Q: The target is a DinB family protein from Bacteroidota, with the sequence: MIEQKTSVKAELLSSMFEFQGKIFDNAFENLTEELALKCPSEHSNHSNWLLGHILHSRYMLANMLGDGTINPFGEIYWKSIENGDYPTINEISKSFAKAGRELKEKLLGTSDAELEAKPAPDKPALIDIVSFFLYHEAYHLGQLGYARKIIGLEAMKSH

The starting minibinder is: MTKAERKRRRAERMLRYVRIMDELEERYGITPENAADVKDEEVIARIARELGVDVEDLRAALLILAEQSTEEGREFSRFMIDIARAILR

Co-folded model of the target and the binder:
Amino acid sequence: MIEQKTSVKAELLSSMFEFQGKIFDNAFENLTEELALKCPSEHSNHSNWLLGHILHSRYMLANMLGDGTINPFGEIYWKSIENGDYPTINEISKSFAKAGRELKEKLLGTSDAELEAKPAPDKPALIDIVSFFLYHEAYHLGQLGYARKIIGLEAMKSH
Amino acid sequence: MTKAERKRRRAERMLRYVRIMDELEERYGITPENAADVKDEEVIARIARELGVDVEDLRAALLILAEQSTEEGREFSRFMIDIARAILR
């Protein structure tokens, strides 16, 4: 029996991440740098942080699956929101395109055997971890849609 | 380089980061809660020299340590460490 080099499971996961990536890209519609830094309420995360946090998670997963680019923004999007200089949303968008390409490459290079592998019998399989990253990204995309509506924009289009 | 050789090198790198993170906590009091505050390039370069480690390994270790400040970051780090140990076992 001859199996394809590329996993069907990896292809499906990659396709789901690409769909979410379109939604992410749509989040920039009518979003100015000023609006992106506007907190929906006191101590809540603004759109810039949500975009950067999704970006950080993409780099983290890509590095988990293989050798990838270390997040160029460091830890700023993995800690609590604070006053200070944040990268621009244009910088986030450009970095996200790179993170997306790296994630796709790593996923499509991951076999079914690797996805099903566990480090020990009572630990999650790699595919369970990838699935959590997919959920986590969707969770924050939902927050981003809500945050956009509070600051006076429409939620992201799904196409 | 073969796929198996790449996996082994990644595992060795991960365990190297773990050793650096341990020394950061033990020798410098740098923990998941304060790792994000370590940004001064001269401080980073000095620590790398004192530990005898590559500065980029130190940067990666600092980032991973900062990520452990959240539950999800701790879970991901644990998974990566478990995988690395399984590969090198």
């Amino acid at each position: 029996m001859i199996e394809q080099k590329t996993s069907v499971k990896a292809e499906l996961l990659s396709s789901m991440f690409e769909f979410q990536g379109k939604i992410f890209d749509n989040a920039f519609e009518n979003l100015t740098e000023e609006l992106a830094l506007k907190c929906p309420s006191e101590h809540s995360n603004h759109s810039n942080w949500l975009l950067g946090h999704i970006l950080h998670s993409r780099y983290m997963l890509a590095n988990m699956l293989g050798d990838g680019t270390i997040n160029p923004f460091g830890e700023i999007y993995w800690k609590s929101i604070e006053n200070g200089d944040y990268p621009t949303i244009n910088e986030i968008s450009k970095s996200f395109a790179k993170a997306g390409r790296e994630l796709k490459e790593k996923l499509l290079g991951t076999s079914d055997a690797e996805l099903e592998a566990k480090p020990a019998p009572d630990k999650p399989a790699l595919i369970d971890i990838v699935s959590f990253f997919l959920y986590h990204e969707a969770y924050h995309l939902g927050q981003l849609g809500y945050a956009r509506k509070i600051i006076g924009l429409e939620a992201m289009k799904s196409h | 380089m073969t796929k198996a050789e790449r996996k082994r090198r990644r595992a060795e790198r991960m365990l190297r980061y773990v050793r650096i993170m341990d020394e950061l906590e033990e020798r410098y009091g740098i923990t998941p809660e304060n790792a994000a505050d370590v940004k001064d390039e001269e401080v980073i370069a000095r620590i790398a020299r004192e530990l005898g480690v590559d500065v980029e390994d130190l940067r990666a270790a600092l980032l991973i340590l900062a990520e452990q400040s959240t539950e999800e970051g701790r879970e991901f780090s644990r998974f990566m460490i478990d995988i690395a140990r399984a590969i090198l076992r």

A: All structures and binding changes here come from a computational model, and none is measured.

Q: Would the R10Q design bind the target better or worse than the starting one?

A: Far worse, by prediction. In the starting design, Arg10 on the binder's first helix lies against Gly66 and Asp67 in a target loop. With glutamine there, the binder cannot be placed reliably on the target. Glutamine is shorter and uncharged, so it may lose an attraction to the acidic Asp67. The starting design stays.

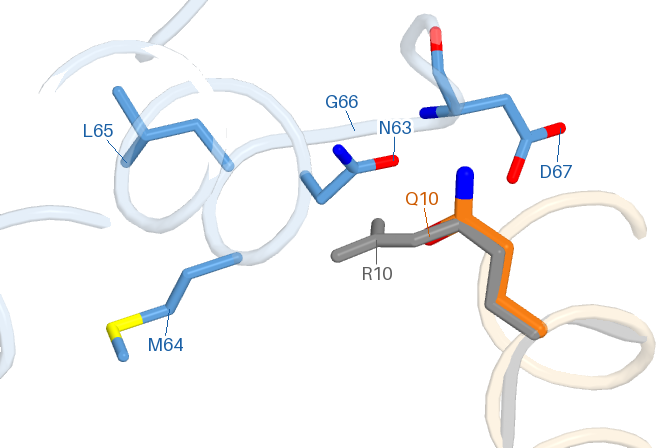
R10Q is overlaid on the earlier pose near target Gly66 and Asp67, with the old side chain gray, the new one orange and target residues blue. Only one of the repeated predictions is pictured each time, with dashes for its possible hydrogen bonds; the text counts only contacts that most of the models share.

Q: For binding, is E72I an upgrade or a downgrade?

A: A large predicted downgrade, so it is dropped. Glu72, on the binder's fourth helix, only grazes the target's Trp78 and Phe132, and the isoleucine design has no dependable pose. Such light contacts do not explain so large a loss, though the position may need a polar or charged group.

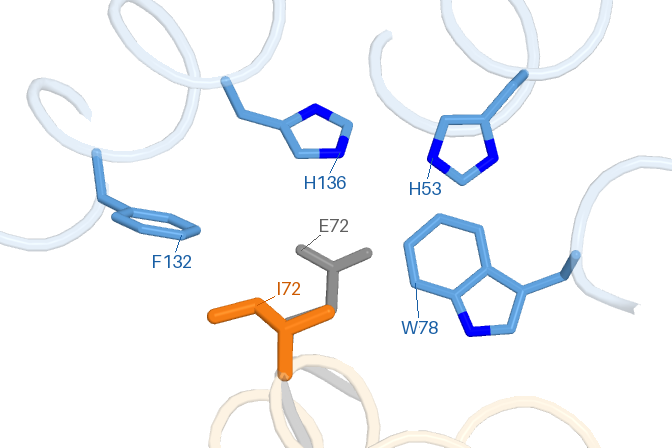
E72I is shown on the earlier pose among target His53, Trp78, Phe132 and His136.

Q: Is F76A a favorable mutation for binding?

A: Yes, it is predicted to be favorable. Phe76, on the binder's fourth helix, rests against the target's Met60, Met64, Ile129, Phe132 and Phe133. Alanine keeps only Met60 and Phe133, but contacts shift elsewhere. The binder's Arg10 gains a hydrogen bond to the backbone of target Asn63 and a salt bridge with target Asp67, and its Thr70 settles against target Trp78. Meanwhile, binder Leu63 and Ala66 lose their contacts with target Gly74 and Glu75, respectively.

One reading is that the bulky ring, despite touching so much hydrophobic surface, keeps the rest of the binder from seating well. F76A becomes the best design so far.

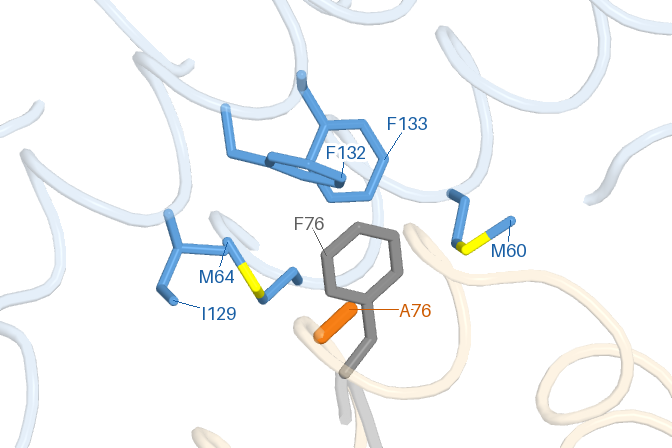
F76A is shown with target Met60, Met64, Ile129, Phe132 and Phe133.

Q: What happens to binding when that design also carries R13F?

A: Binding is expected to deteriorate sharply. Arg13, on the binder's first helix, forms a salt bridge with the target's Asp67, and with phenylalanine no convincing complex emerges. An uncharged ring cannot make that ion pair, which plausibly accounts for the loss. Arg13 stays.

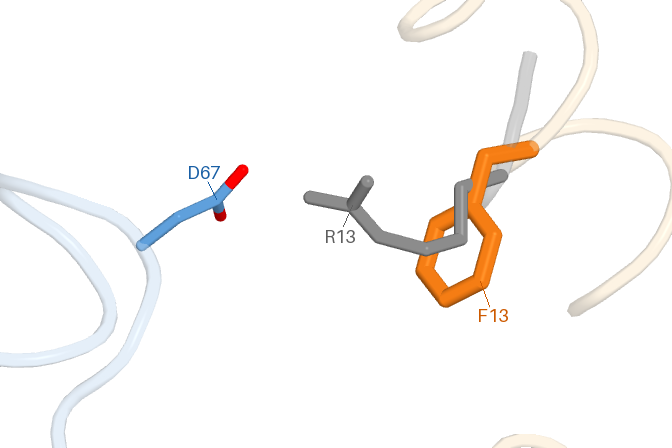
R13F is laid onto the earlier pose beside target Asp67.

Q: Does A66D show enhanced affinity over the best design so far?

A: No, its computed affinity is greatly diminished. Ala66, on the binder's third helix, brushes the target's Trp78, whereas aspartate brushes the target's Lys79 without forming a salt bridge. Binder Ala36 also loses its contact with target Glu75, and binder Thr70 its packing against Trp78. A carboxylate is costly to strip of water, and without a firm partner it may unsettle the fit along this part of the target. Alanine is kept.

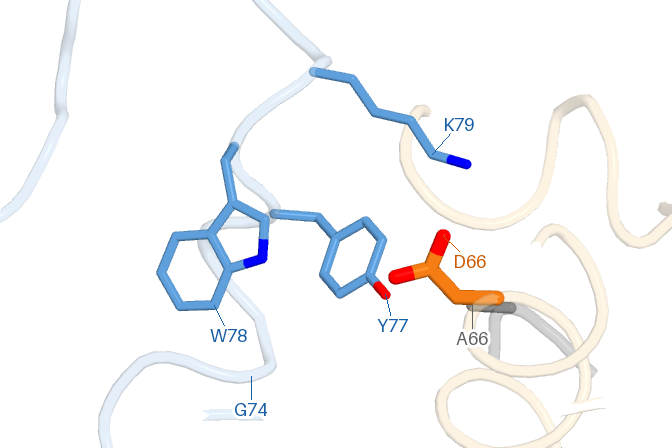
A66D is shown near target Gly74, Tyr77, Trp78 and Lys79.

Q: Relative to the best design so far, would D82R be expected to raise or lower binding?

A: It is expected to lower it a great deal. Asp82, on the binder's fourth helix, sits against the target's Pro119 and pairs with its Lys123. The arginine design has no trustworthy placement. Reversing the charge would turn attraction to that lysine into repulsion, a likely cause, and the mutation is left out.

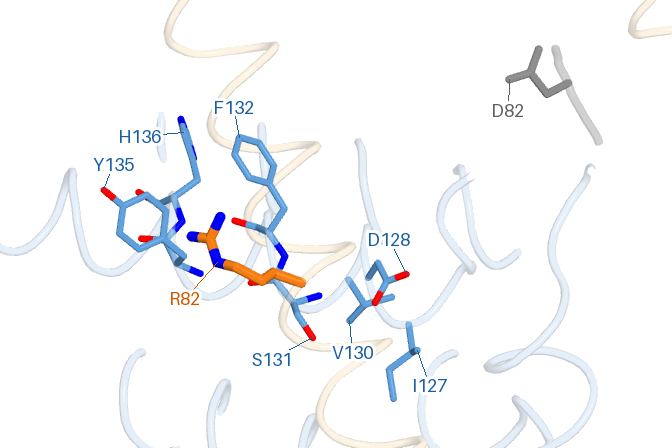
D82R is overlaid on the earlier pose, with target Asp128, Ser131, Phe132 and Tyr135 among the residues drawn.

Q: Would G73L bind better or worse than the best design so far?

A: Much worse, according to the model. Gly73, on the binder's fourth helix, makes only glancing contact with the target's Met60, and leucine leaves the binding arrangement uncertain. Glycine has no side chain, so it may allow a close approach that leucine would obstruct. It stays in place.

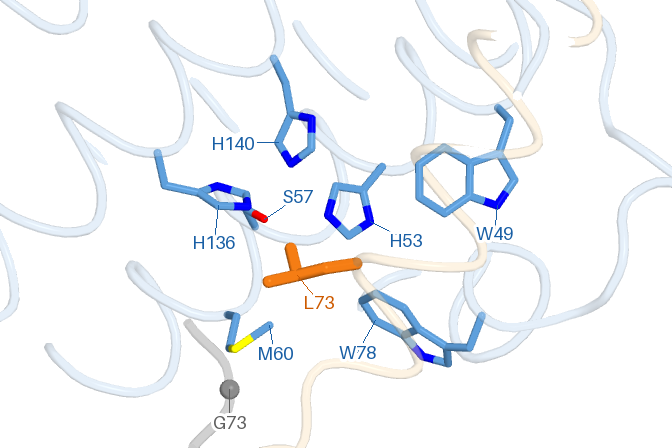
G73L is placed on the earlier pose among target His53, Ser57, Met60, Trp78 and His136.

Q: Is R10L an upgrade or a downgrade for binding?

A: A steep downgrade, as modelled. In the best design so far, the binder's Arg10 hydrogen-bonds to the backbone of target Asn63 and Met64, and lies against target Asp67 in a salt bridge. Leucine can make none of these polar interactions, and no reliable pose is found. Since glutamine also fares badly, the site seems to need arginine's charge and reach. Arg10 is retained.

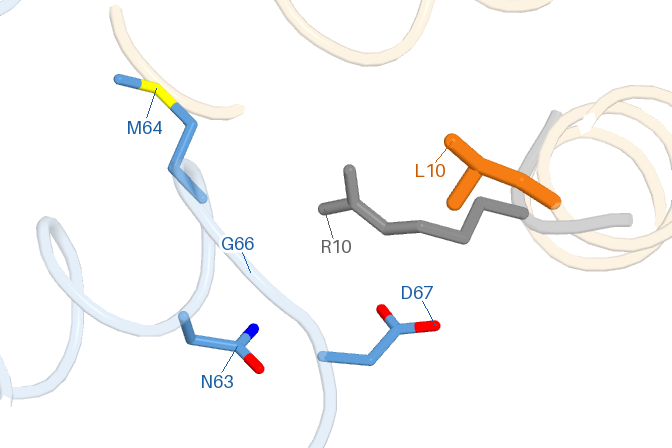
R10L is shown on the earlier pose with target Asn63, Met64, Gly66 and Asp67.

Q: Is R13Y a favorable change for binding the target?

A: No, the prediction is strongly unfavorable. Tyrosine cannot reproduce the salt bridge from binder Arg13 to target Asp67, and the complex becomes uncertain. Its hydroxyl could in principle donate a hydrogen bond, which phenylalanine cannot, but that apparently does not replace a positive charge. The mutation is discarded.

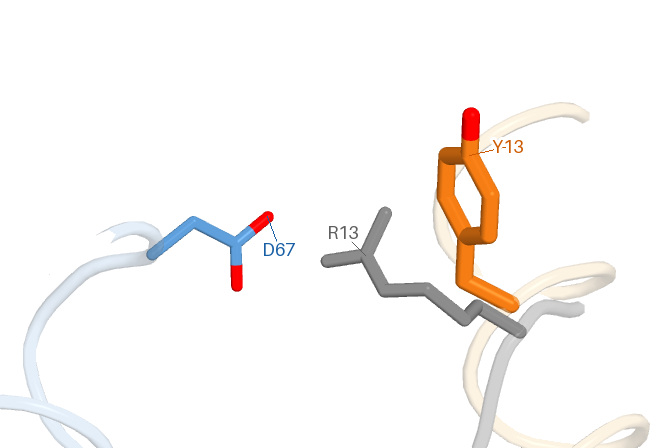
R13Y is overlaid on the earlier pose next to target Asp67.

Q: What happens to binding when the binder carries M80S?

A: Predicted binding stays about level. Met80, on the binder's fourth helix, leans on the target's Met64, which the smaller, polar serine hardly reaches. This suggests that the contact between the methionines contributes little. With no clear gain, Met80 remains.

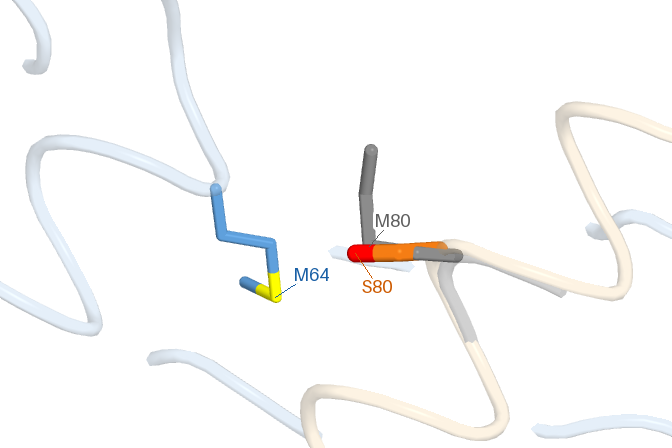
M80S is shown beside target Met64.

Q: Does R13L show enhanced affinity over the best design so far?

A: No, predicted affinity is much diminished. Leucine removes the charge that pairs binder Arg13 with target Asp67, and the model cannot settle on a pose. As leucine fares badly along with phenylalanine and tyrosine, the missing charge is a likelier explanation than aromatic bulk. Arginine is kept.

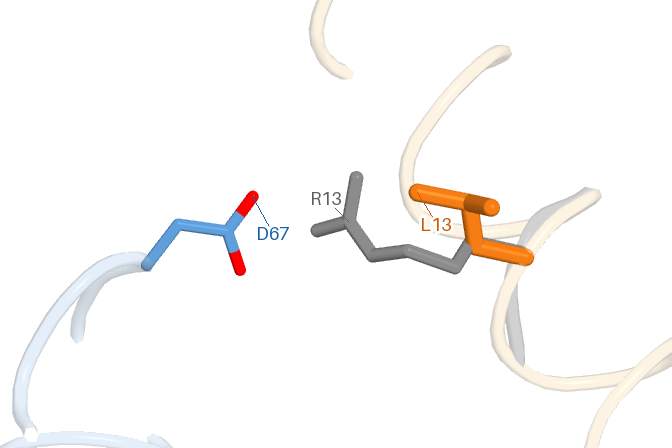
R13L is laid onto the earlier pose near target Asp67.

Q: Would F79I be expected to raise or lower binding?

A: Lower it substantially, the model predicts. Phe79, on the binder's fourth helix, nestles against the target's Pro119, Leu126 and Ile129, while the isoleucine design has no well-defined placement. Isoleucine is also hydrophobic, but it is shorter and branches near the backbone, so it may fail to span this patch as the flat ring does. F76A is still the only mutation carried forward.

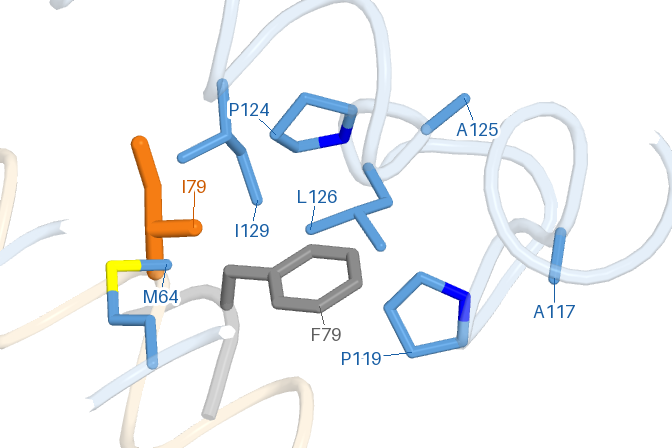
F79I is shown on the earlier pose among target Met64, Pro119, Leu126 and Ile129.

Q: Would E75I bind better or worse than the best design so far?

A: Better, by prediction. The binder's Glu75, on its fourth helix, lies against the target's Phe132. Isoleucine keeps that contact and adds target Ile129, while binder Ala76 and Phe79 both gain contact with target Met64. A nonpolar side chain probably suits this hydrophobic stretch of target helix better than a carboxylate does. F76A/E75I becomes the best design so far.

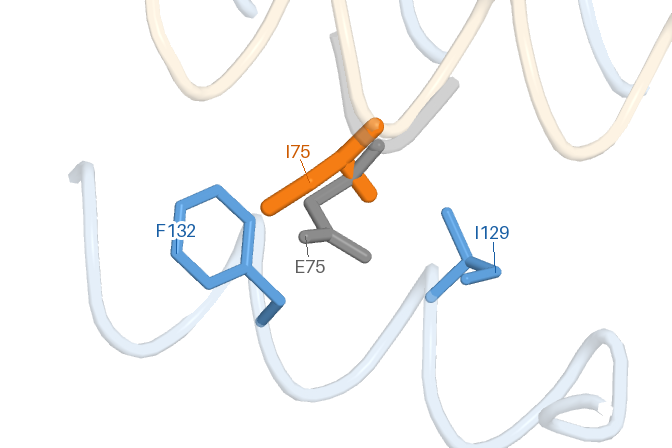
E75I is shown with target Ile129 and Phe132.

Q: On that design, is K7R an upgrade or a downgrade?

A: Neither; it is a sideways move in computed binding. Lys7, on the binder's first helix, rests against the target's Glu114 and forms a salt bridge with it. Arginine keeps the charge but makes no consistent contact with the target. That particular bridge may therefore be dispensable, or a positive charge nearby may be enough. Lys7 stays.

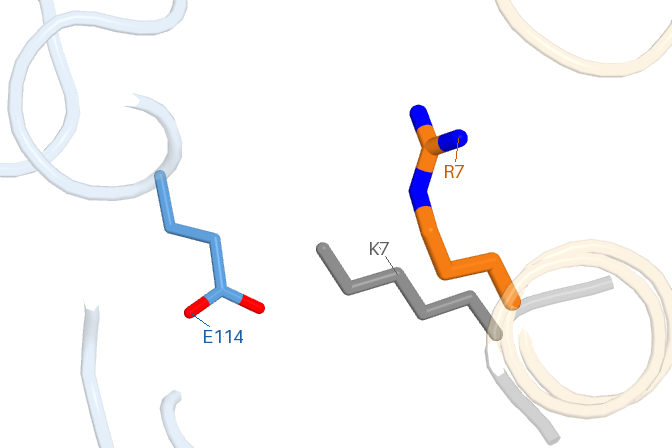
K7R is shown with target Glu114.

Q: Is L63R a favorable mutation for binding?

A: Yes, it is modelled as favorable. Leu63, on the binder's third helix, contacts the target's Trp78, whereas arginine lies against the target's Ile70. Elsewhere, binder Arg10 loses its packing against target Asp67 while keeping the salt bridge, and binder Ala76 loses touch with target Met64. Arginine's long chain may reach Ile70 while leaving its charged tip in water, but the contacts do not clearly explain the gain. L63R is carried forward.

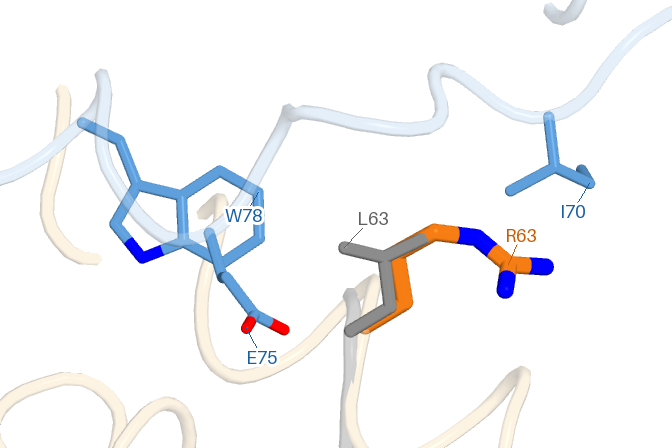
L63R is shown near target Ile70, Glu75 and Trp78.

Q: Which design ranks best overall?

A: L63R/E75I/F76A, which is predicted to bind far better than the start and has a confidently modelled interface. Its sequence is: MTKAERKRRRAERMLRYVRIMDELEERYGITPENAADVKDEEVIARIARELGVDVEDLRAALRILAEQSTEEGRIASRFMIDIARAILR

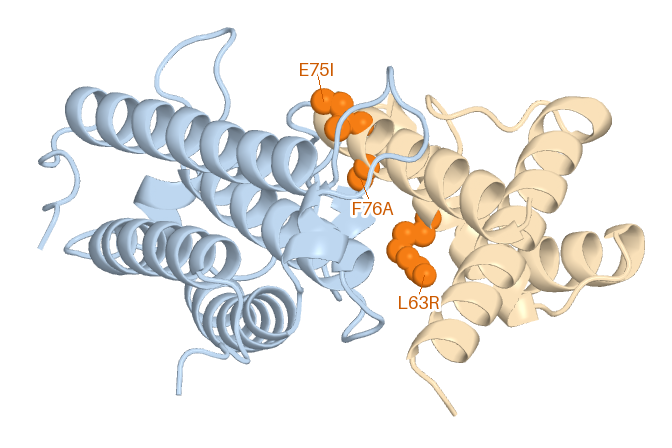
The whole final complex is shown with the target pale blue, the binder pale orange and the side chains that differ from the start as orange spheres.

Q: What does this target want from a binder?

A: The predictions favor a closely fitting hydrophobic face on the binder's fourth helix. That means a nonpolar Ile75 against target Ile129 and Phe132, a small Ala76 against target Met60 and Phe133, and an aromatic Phe79 against target Pro119, Leu126 and Ile129.

Around that face, they favor complementary charges, with binder Arg10 and Arg13 pairing with target Asp67, and binder Asp82 with target Lys123. In the final model, binder Glu72 hydrogen-bonds to target His53 and His136, which may explain why isoleucine suits that position poorly. Binder Glu67 hydrogen-bonds to target His56, although no mutation tests it. Arginine is preferred to leucine at binder position 63, while position 80 tolerates serine and position 7 tolerates arginine.

On the binder, the predictions argue against neutralizing Arg10 or Arg13, reversing the charge of Asp82, making position 72 hydrophobic, placing aspartate at 66, trading the ring at 79 for isoleucine, or putting bulky side chains at 73 or 76.